Designing a minibinder against a diguanylate cyclase

The target is a diguanylate cyclase from a Chloroflexota bacterium, and the sequence used may be only part of the protein. The site follows a helix that is charged at one end and largely hydrophobic at the other, then extends over nearby loops and a second helix.

Target sequence: MIAQRTRVLLVEDNPGDARLVRESLNDGLPGQFTVQVAESLTQALETLRTAADEVDVVLLDLSLPDSQGLETYRAVHAMAPAVPILVLSGLNDESIALKAVNEGAQDFLRKARVDGEVLPRAIRYAIERHRMLEQVRQLAVADELTGLVNRRGFLLLAEYQRNLAERKGTSLCLIFLDIDHFKLTNDQFGHDEGDRALRELAGILLRTFRRSDVVARLGGDEFIVLMADINGDGLRIVLDRVEKNVQAFNQEARFPWRLAISVGVARSDPAKPTTLESLMAAADQAMYKEKEQSRLAS

Starting minibinder: MNEIIEKFKEVLKDIMNNTDDPEEAIEKLGEAVEEAKEEIEEAAEKGYNPLVAKVMKFQLSKFLEKFRDYADKLKEEEEEEE

The two are predicted to dock like this:
């Protein structure tokens, strides 16, 4: 099958209105849509709770047997914030539909204007507008907590550097790091102290690595550094500096917790093709082995 | 740097909600892309990683190309309705 079908969740309790929607989609673009109907807010929320990833767009009547008005929109949006919502309005609720658009619905469409040309177009526009806003969100490359490069930014930058290193015949080095016992720090001292530990490690890494190195937080307590063109003993020197800076931080005793990190390193071989995924997996595995040895030794 | 992207996202929302003419929307978005690129270059001069800036500017240009394709399709459909 070459053409992708658009999967529509229609939230509508009136069988006549639901039939109009189905017929309008079939008349406009036959075979391009699949329509699942929820006859109440409760049914819609259950469908989205279990299968939001299988819904491309919600067509939402704000007046349902179990919910009325703007609260209907808010409930659906809260359950599935990643799914675009197109509001279907009747004669008496256009002002409420407009408020839903102001709160984040992609558009509204009057039921009286639903036909085989208007409805498929409105759905396509809602999906594309949502996709464009999601693409812009994906341009964000900084971790909000630490200011380091985030996971998405790291993957983009690392792939760029991998391609350059392959062309130049140079090596890459990935350094995977995580905070030992980070969950225990959160459990014992609270999330604010855990967040502080993340920010402090980020600061240590920024002071340790060069401006041209990519220093990132992948999520949780996991950090990664990409180094290109590192020569001689440069890797050993920088790893010693990381340990020294962590020790100096702990000696200052500014906080009720101490930093301990586990480190895994992987280096590419310029003579062999290497994917980013395999290099990251190797560094992660090396870090995991260090973590296991440290746990058994204590 | 995330502030630059958040500003750009809000400008895109405004263009998509308040600009009916596809050609005007393309022009406004082009201006917003160039402003975002300038802010990204300024951040790189202040010590932000220059590779990050280069990648972000490239991604903004690719996004503008996708938006132009979308806007061109809208114009073709309006012409067919006439």
């Amino acid at each position: 099958m070459i053409a992708q079908r658009t999967r529509v969740l229609l939230v509508e309790d009136n069988p006549g209105d639901a039939r109009l929607v189905r017929e309008s989609l079939n008349d406009g673009l036959p075979g391009q849509f699949t329509v699942q109907v929820a006859e109440s807010l409760t049914q819609a929320l259950e469908t989205l709770r279990t299968a939001a990833d299988e819904v491309d767009v919600v067509l939402l009547d704000l007046s349902l047997p179990d919910s009325q008005g703007l609260e209907t929109y808010r409930a659906v949006h809260a359950m599935a914030p990643a799914v675009p919502i197109l509001v279907l309005s009747g004669l008496n609720d256009e002002s409420i539909a407009l408020k839903a658009v102001n709160e984040g619905a992609q558009d509204f469409l009057r039921k009286a204007r639903v036909d085989g040309e208007v409805l498929p177009r409105a759905i396509r526009y809602a999906i594309e507008r949502h996709r464009m806003l999601e693409q812009v969100r994906q341009l964000a490359v900084a971790d909000e907590l630490t200011g380091l490069v985030n996971r998405r930014g790291f993957l983009l930058l690392a792939e760029y550097q991998r391609n350059l290193a392959e062309r130049k015949g140079t090596s890459l080095c990935l350094i995977f790091l995580d905070i030992d016992h980070f969950k225990l720090t959160n459990d014992q001292f609270g999330h604010d102290e855990g967040d502080r530990a993340l920010r402090e490690l980020a600061g240590i890494l920024l002071r340790t690595f060069r401006r041209s190195d990519v220093v990132a937080r992948l999520g949780g307590d996991e950090f990664i550094v990409l180094m290109a063109d590192i020569n001689g003993d440069g890797l050993r020197i920088v790893l010693d500096r990381v340990e020294k800076n962590v020790q100096a931080f702990n000696q200052e005793a500014r906080f009720p917790w101490r930093l301990a990190i586990s480190v895994g390193v992987a280096r590419s071989d310029p003579a062999k093709p290497t994917t980013l995924e395999s290099l990251m997996a190797a560094a992660d595995q090396a870090m995991y082995k260090e973590k296991e040895q440290s746990r058994l030794a204590s | 740097m995330n502030e630059i992207i958040e500003k750009f996202k809000e400008v895109l929302k405004d263009i998509m909600n308040n600009t009916d003419d596809p050609e005007e929307a393309i022009e406004k978005l082009g201006e917003a892309v160039e402003e975002a690129k300038e802010e990204i270059e300024e951040a790189a001069e202040k010590g932000y990683n220059p590779l990050v800036a280069k990648v972000m500017k490239f991604q903004l240009s690719k996004f503008l190309e996708k938006f132009r394709d979308y806007a061109d399709k809208l114009k073709e459909e309006e012409e067919e309705e006439e």

All structures and binding effects here are computed rather than measured. Each variant is built on the best design so far, called the parent. The binder has 82 residues and carries every replacement; all residues numbered above 100 belong to the target.

Problem. Does predicted binding get worse or better with lysine 9 to valine, methionine 16 to tyrosine and tyrosine 70 to valine?

Solution. Worse, so the starting design remains the parent. Val9 adds contact with target Arg137, and Tyr16 lies against Arg129 as methionine did. In the binder's third helix, the short Val70 keeps Glu128 but no longer reaches Met132. That lost packing may be the cost, though the three replacements cannot be separated.

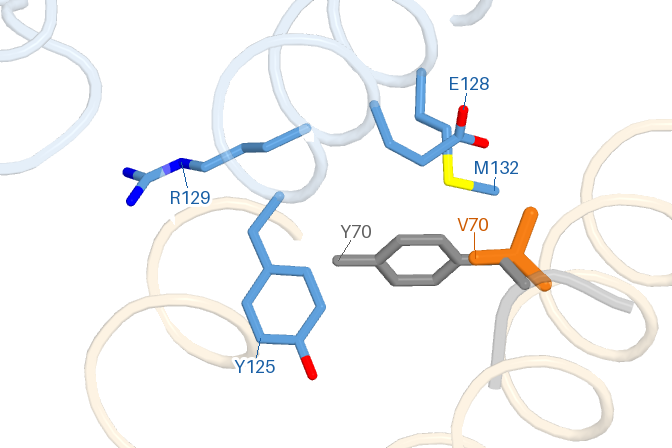
Tyrosine 70 to valine, with the old side chain gray, the new one orange, and target Tyr125, Glu128, Arg129 and Met132 blue. Here and below, any dashes link polar atoms that lie close in one sampled model; the text follows the consensus of the predictions, so the two can differ.

Problem. Is methionine 16 to phenylalanine beneficial, detrimental or neutral?

Solution. Beneficial, by prediction, and this variant becomes the parent. In the binder's first helix, Met16 rested only against target Arg129. Phe16 also reaches Met132 and Leu133, and its backbone hydrogen bonds to Arg129 while binder Asn17 loses its bond there. The broad ring probably covers this hydrophobic patch more fully.

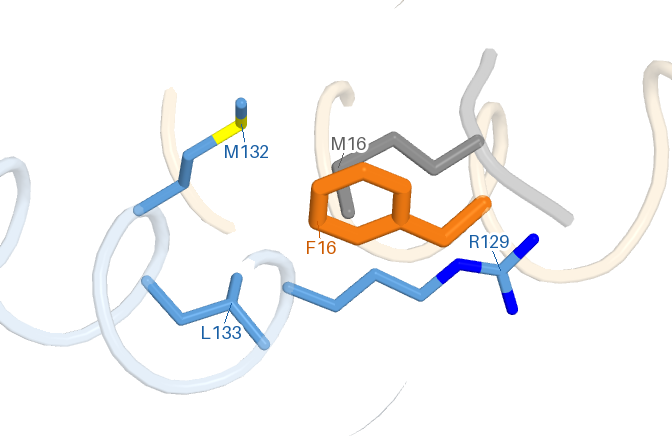
Methionine 16 to phenylalanine, beside target Arg129, Met132 and Leu133.

Problem. How does a variant with leucine 12 to phenylalanine, tyrosine 70 to leucine and glutamate 77 to aspartate fare against the parent?

Solution. It is predicted to fare far worse and is dropped. Phe12 adds target Val136, but Leu70 gives up tyrosine's packing against Tyr125 and Met132 and its hydrogen bond to Arg129. The shorter Asp77 keeps only a salt bridge to Arg124, and binder Phe16 loses Met132 and Leu133. Several losses may be adding up.

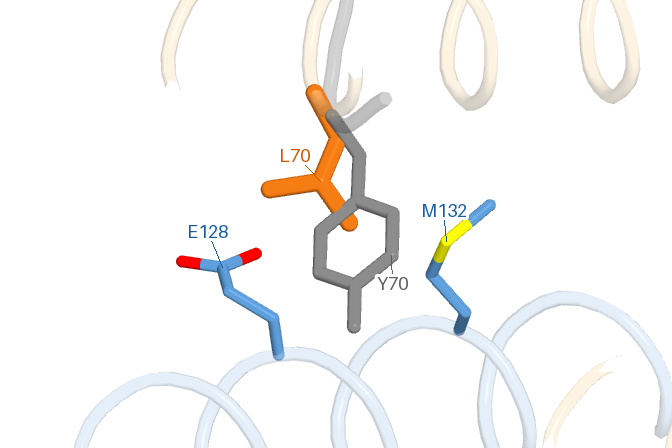
Tyrosine 70 to leucine near target Glu128 and Met132, with the old binder laid onto the new pose.

Problem. Would phenylalanine 8 to leucine with lysine 9 to tyrosine make a stronger or a weaker candidate?

Solution. Stronger, as modelled, and both are carried forward. Leu8 keeps the first helix's contact with target Val136, while Tyr9 trades lysine's contact there for Leu133 and Arg137. An uncharged ring plausibly suits a leucine and an arginine better than a positive lysine does, although Leu8 may contribute too.

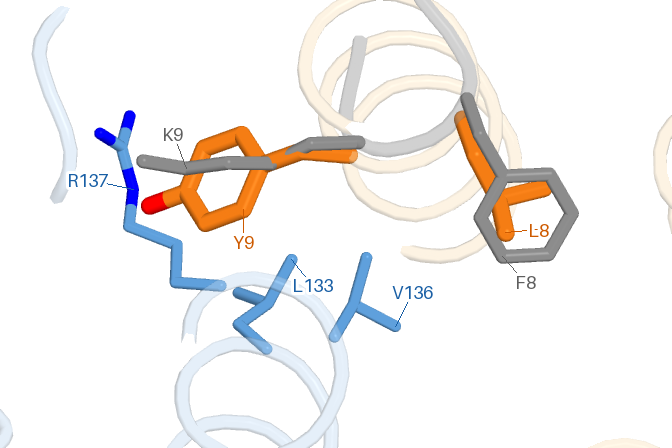
Lysine 9 to tyrosine and phenylalanine 8 to leucine, with target Leu133, Val136 and Arg137.

Problem. Does predicted binding get worse or better with leucine 51 to asparagine?

Solution. Most likely neither, and the parent stays. Near the start of the third helix, Leu51 touches target Leu157, Tyr160 and Gln161, whereas Asn51 keeps only Tyr160. New hydrogen bonds from the binder's loop, Tyr48 to Arg211 and Asn49 to Ser212, may offset the lost packing.

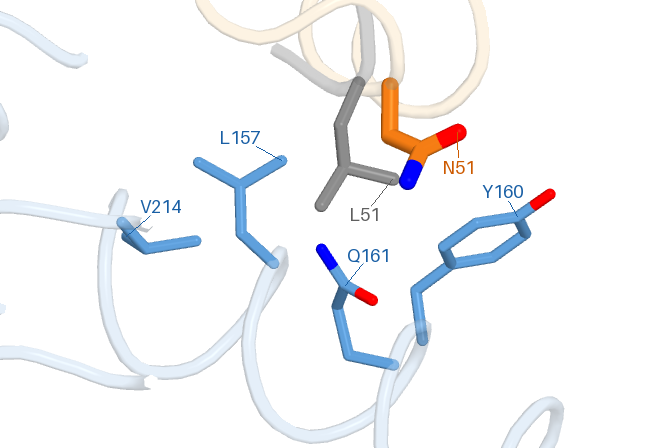
Leucine 51 to asparagine, with target Leu157, Tyr160, Gln161 and Val214.

Problem. Which label fits leucine 51 to asparagine together with lysine 73 to glutamine: beneficial, detrimental or neutral?

Solution. Neutral, by prediction, so neither is kept. Asn51 makes the same trade as before. Further along the third helix, uncharged Gln73 gives up lysine's salt bridge to target Glu128 and only grazes Arg124 and Tyr125, suggesting that this bridge matters little.

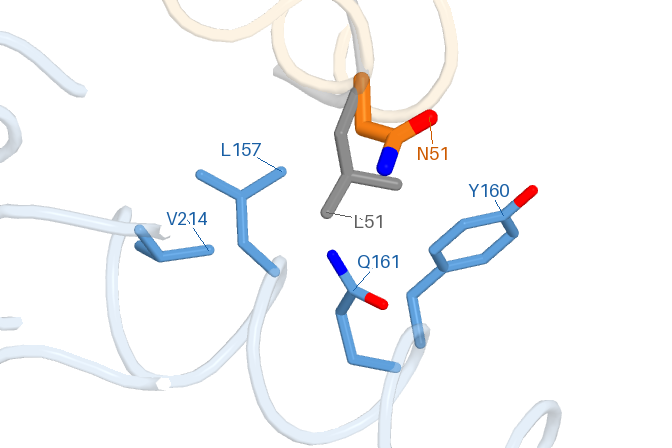
Leucine 51 to asparagine in the paired variant, near target Leu157, Tyr160 and Gln161.

Problem. How does glutamate 81 to serine fare against the parent?

Solution. About equally in the prediction, and it is not adopted. Near the binder's C-terminus, Glu81 forms a salt bridge with target Arg121, which the small serine hardly reaches. Ion pairs at helix ends often contribute little, as seems true here.

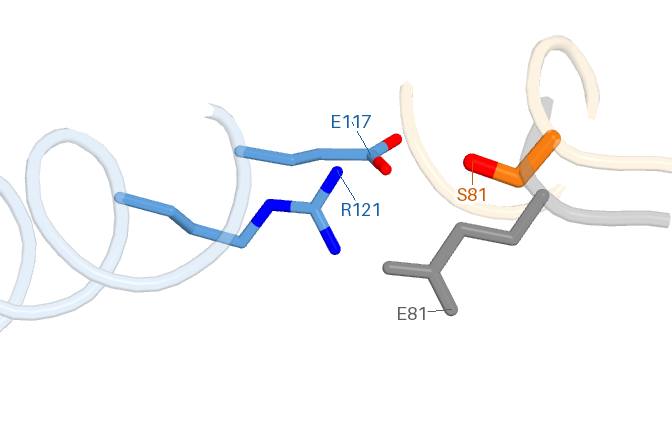
Glutamate 81 to serine, beside target Glu117 and Arg121.

Problem. Would glutamate 6 to leucine, alanine 44 to tyrosine and tyrosine 70 to arginine make a stronger or a weaker candidate?

Solution. Neither; it is modelled as equivalent, and the parent stands. Leu6 loses a salt bridge to target Arg137, and Tyr44, in the second helix, only brushes Arg211, as alanine did. Arg70 loses Tyr125 and Arg129 but still lies against Glu128 and Met132, so its long chain may partly substitute for the ring.

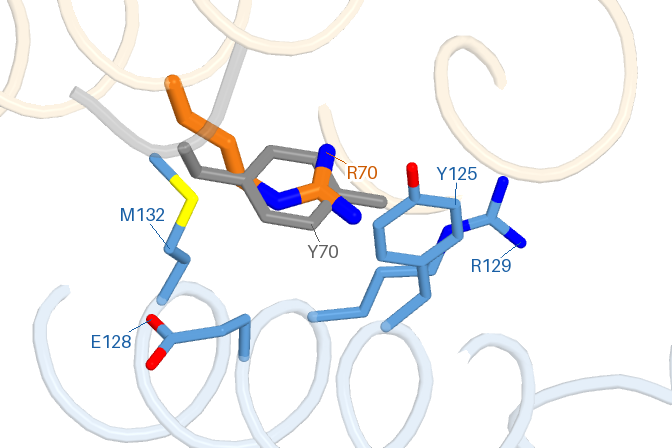
Tyrosine 70 to arginine, among target Tyr125, Glu128, Arg129 and Met132.

Problem. Does predicted binding get worse or better with asparagine 2 to aspartate, valine 55 to proline and tyrosine 70 to leucine?

Solution. Far worse, and the variant is discarded. It cannot be placed reliably on the target, so only the old contacts offer clues. Asn2 hydrogen bonded to target Glu144 and the backbone of Val141 and Ala142, and aspartate could be repelled by Glu144. Val55 sat against Leu156, Leu157 and Tyr160, where proline could distort the binder's third helix. Removing the Tyr70 ring may add to the damage.

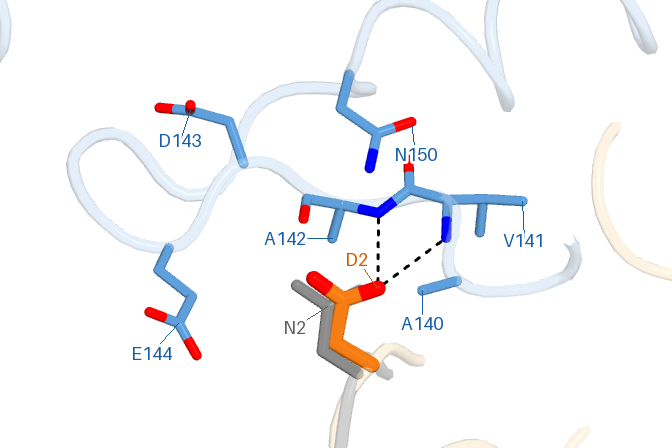
Asparagine 2 to aspartate, with target Ala140, Val141, Ala142 and Glu144.

Problem. Is the combination of phenylalanine 58 to methionine, phenylalanine 63 to leucine and lysine 66 to arginine beneficial, detrimental or neutral?

Solution. Beneficial, as computed, and all three third-helix replacements enter the parent. Met58 reaches target Tyr160, where phenylalanine had no lasting contact. Leu63 preserves packing against Met132, Gln135 and Val136. Lys66 scarcely met the target, but Arg66 forms a salt bridge with Glu128, hydrogen bonds to Gln135 and leans on Met132, despite the nearby positive Arg131. Either new set of contacts could explain the gain.

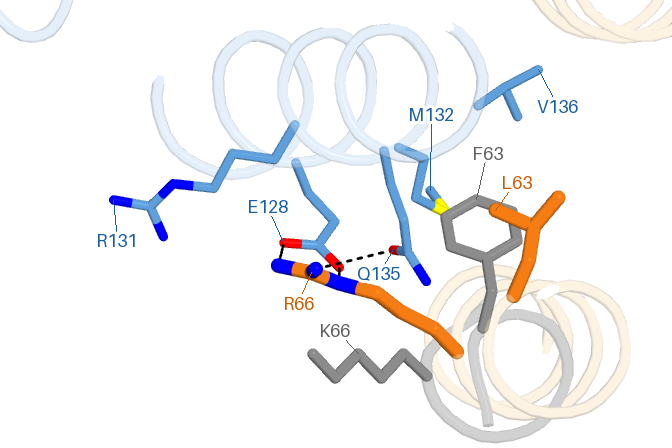
Phenylalanine 63 to leucine and lysine 66 to arginine, with target Glu128, Arg131, Met132, Gln135 and Val136.

Problem. How does a variant with leucine 12 to phenylalanine, proline 22 to leucine and glutamate 76 to alanine fare?

Solution. It is predicted to fare about as well as the parent, which stays. Phe12 exchanges target Leu133 for Val136, Leu22 in the second helix gains Tyr125, and position 76 remains out of contact. Binder Arg66 and Tyr70 lose their hydrogen bonds to the target, perhaps cancelling the added packing.

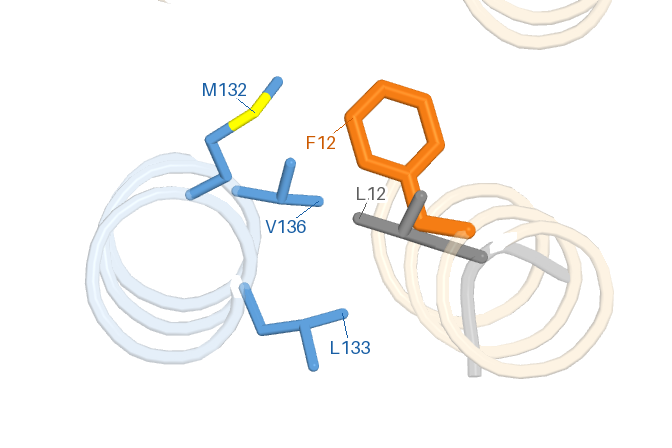
Leucine 12 to phenylalanine, beside target Met132, Leu133 and Val136.

Problem. Would lysine 37 to isoleucine with glutamate 81 to serine make a stronger or a weaker candidate?

Solution. Much weaker, by prediction, so both are dropped. Ser81 again loses the Arg121 salt bridge, and binder Leu12 comes away from Met132 and Leu133. Since Ser81 alone was neutral in an earlier parent, suspicion falls on Ile37 or the combination. Yet position 37, in the second helix, makes no lasting target contact before or after, so its contacts do not explain the drop.

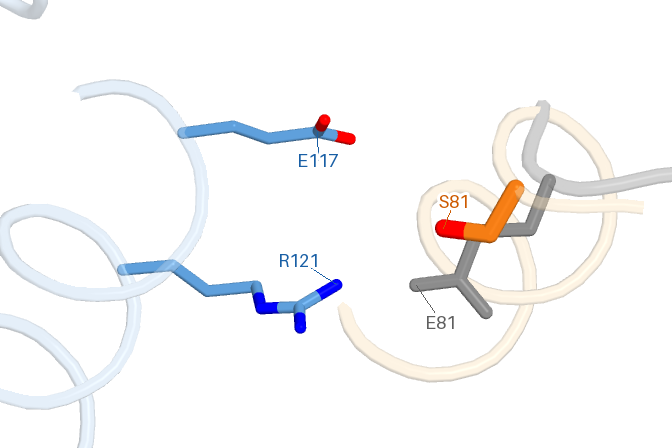
Glutamate 81 to serine in the paired variant, near target Glu117 and Arg121.

Problem. Does predicted binding get worse or better with asparagine 17 to arginine and glutamate 77 to aspartate?

Solution. Most likely neither, and the parent is retained. Position 17 only skims the target around Val101 either way. Asp77 loses the Arg124 salt bridge but keeps one with Arg121 and a hydrogen bond to Tyr125. A new bridge from binder Glu80 to Arg121 may compensate.

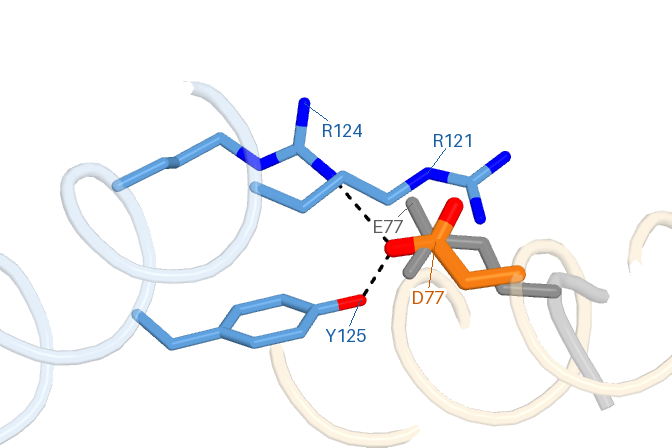
Glutamate 77 to aspartate, with target Arg121, Arg124 and Tyr125.

Problem. Which label fits phenylalanine 67 to valine with glutamate 77 to aspartate: beneficial, detrimental or neutral?

Solution. Detrimental, as modelled, and neither is kept. Phe67 rests on target Met132 from the third helix, while the smaller valine hardly reaches it, and binder Leu12 loses Met132 and Leu133. Because Asp77 was just tolerated, thinner hydrophobic packing is the likelier cause, though this time both salt bridges at position 77 also disappear.

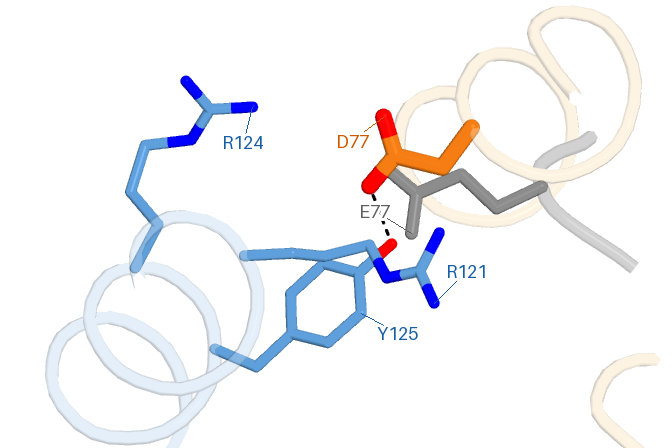
Glutamate 77 to aspartate in this variant, beside target Arg121, Arg124 and Tyr125.

Problem. How does leucine 51 to asparagine fare in the present parent?

Solution. It is predicted to fare worse, so leucine stays. Asn51 keeps target Leu157 but leaves Tyr160 and Gln161 for Val214 and a hydrogen bond to the Asp213 backbone. Binder Asn2 also loses its hold on Ala140, Val141 and Ala142. The binder appears to shift, which may be why a previously neutral replacement is costly in this parent.

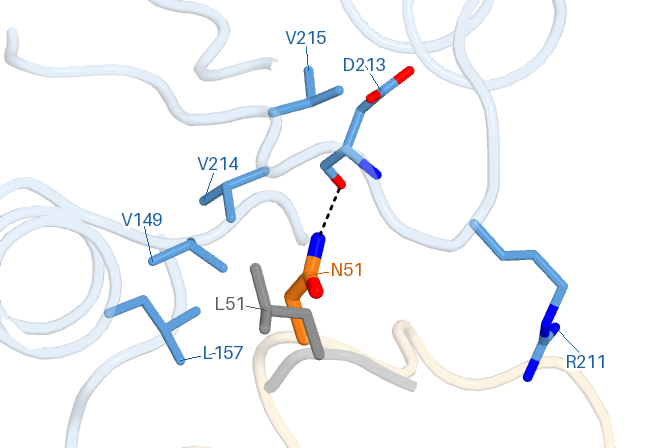
Leucine 51 to asparagine near target Leu157, Asp213 and Val214, with the old binder laid onto the new pose.

Problem. Would tyrosine 9 to serine make a stronger or a weaker candidate?

Solution. Much weaker, as computed, and tyrosine stays. In this parent, Tyr9 covers target Leu133, Val136 and Arg137 and hydrogen bonds to Arg137. Serine makes only glancing contact, and binder Asn2 again loses its bonds to the target loop. This lone replacement suggests that the large side chain helps seat the first helix.

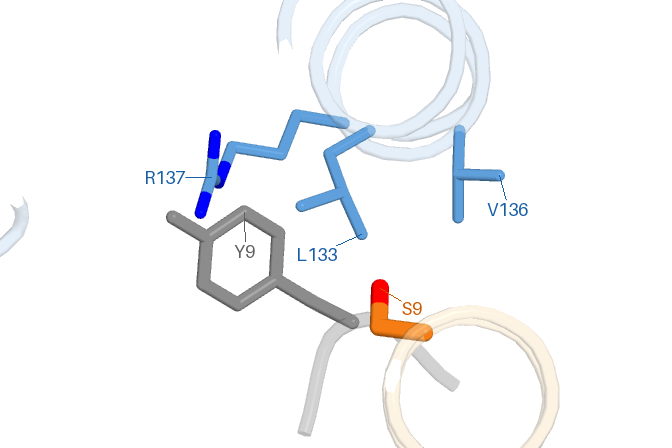
Tyrosine 9 to serine, with target Leu133, Val136 and Arg137.

The best design carries Leu8, Tyr9, Phe16, Met58, Leu63 and Arg66. It is predicted to bind far better than the start, with a confidently modelled interface.

Final sequence: MNEIIEKLYEVLKDIFNNTDDPEEAIEKLGEAVEEAKEEIEEAAEKGYNPLVAKVMKMQLSKLLERFRDYADKLKEEEEEEE

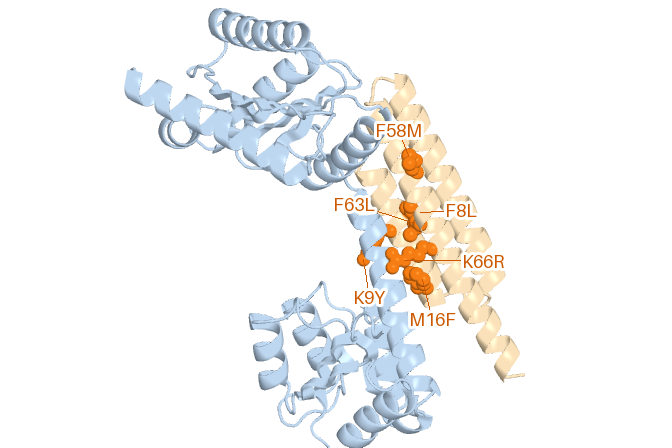
The final complex, with the target pale blue, the binder pale orange and side chains that differ from the start as orange spheres.

The predictions favor broad coverage of target Met132, Leu133 and Val136. The clearest evidence supports aromatic side chains on the binder's first helix, Tyr9 and Phe16. Leucine serves at positions 8, 12 and 63. Combined replacements suggest keeping Phe67 bulky and position 70 able to reach Met132, as tyrosine and arginine do.

Around that center, the favored design has Arg66 beside target Glu128, an acid at position 77 facing Arg121, and Asn2 bonded to the loop backbone. Hydrophobic Leu51, Val55 and Met58 meet the helix bearing Tyr160. The salt bridges from binder positions 73 and 81 appear less important. The predictions argue against serine at position 9 and, in the final setting, asparagine at 51. Less certainly, they disfavor valine at 67, valine or leucine at 70, aspartate at 2, proline at 55 and isoleucine at 37.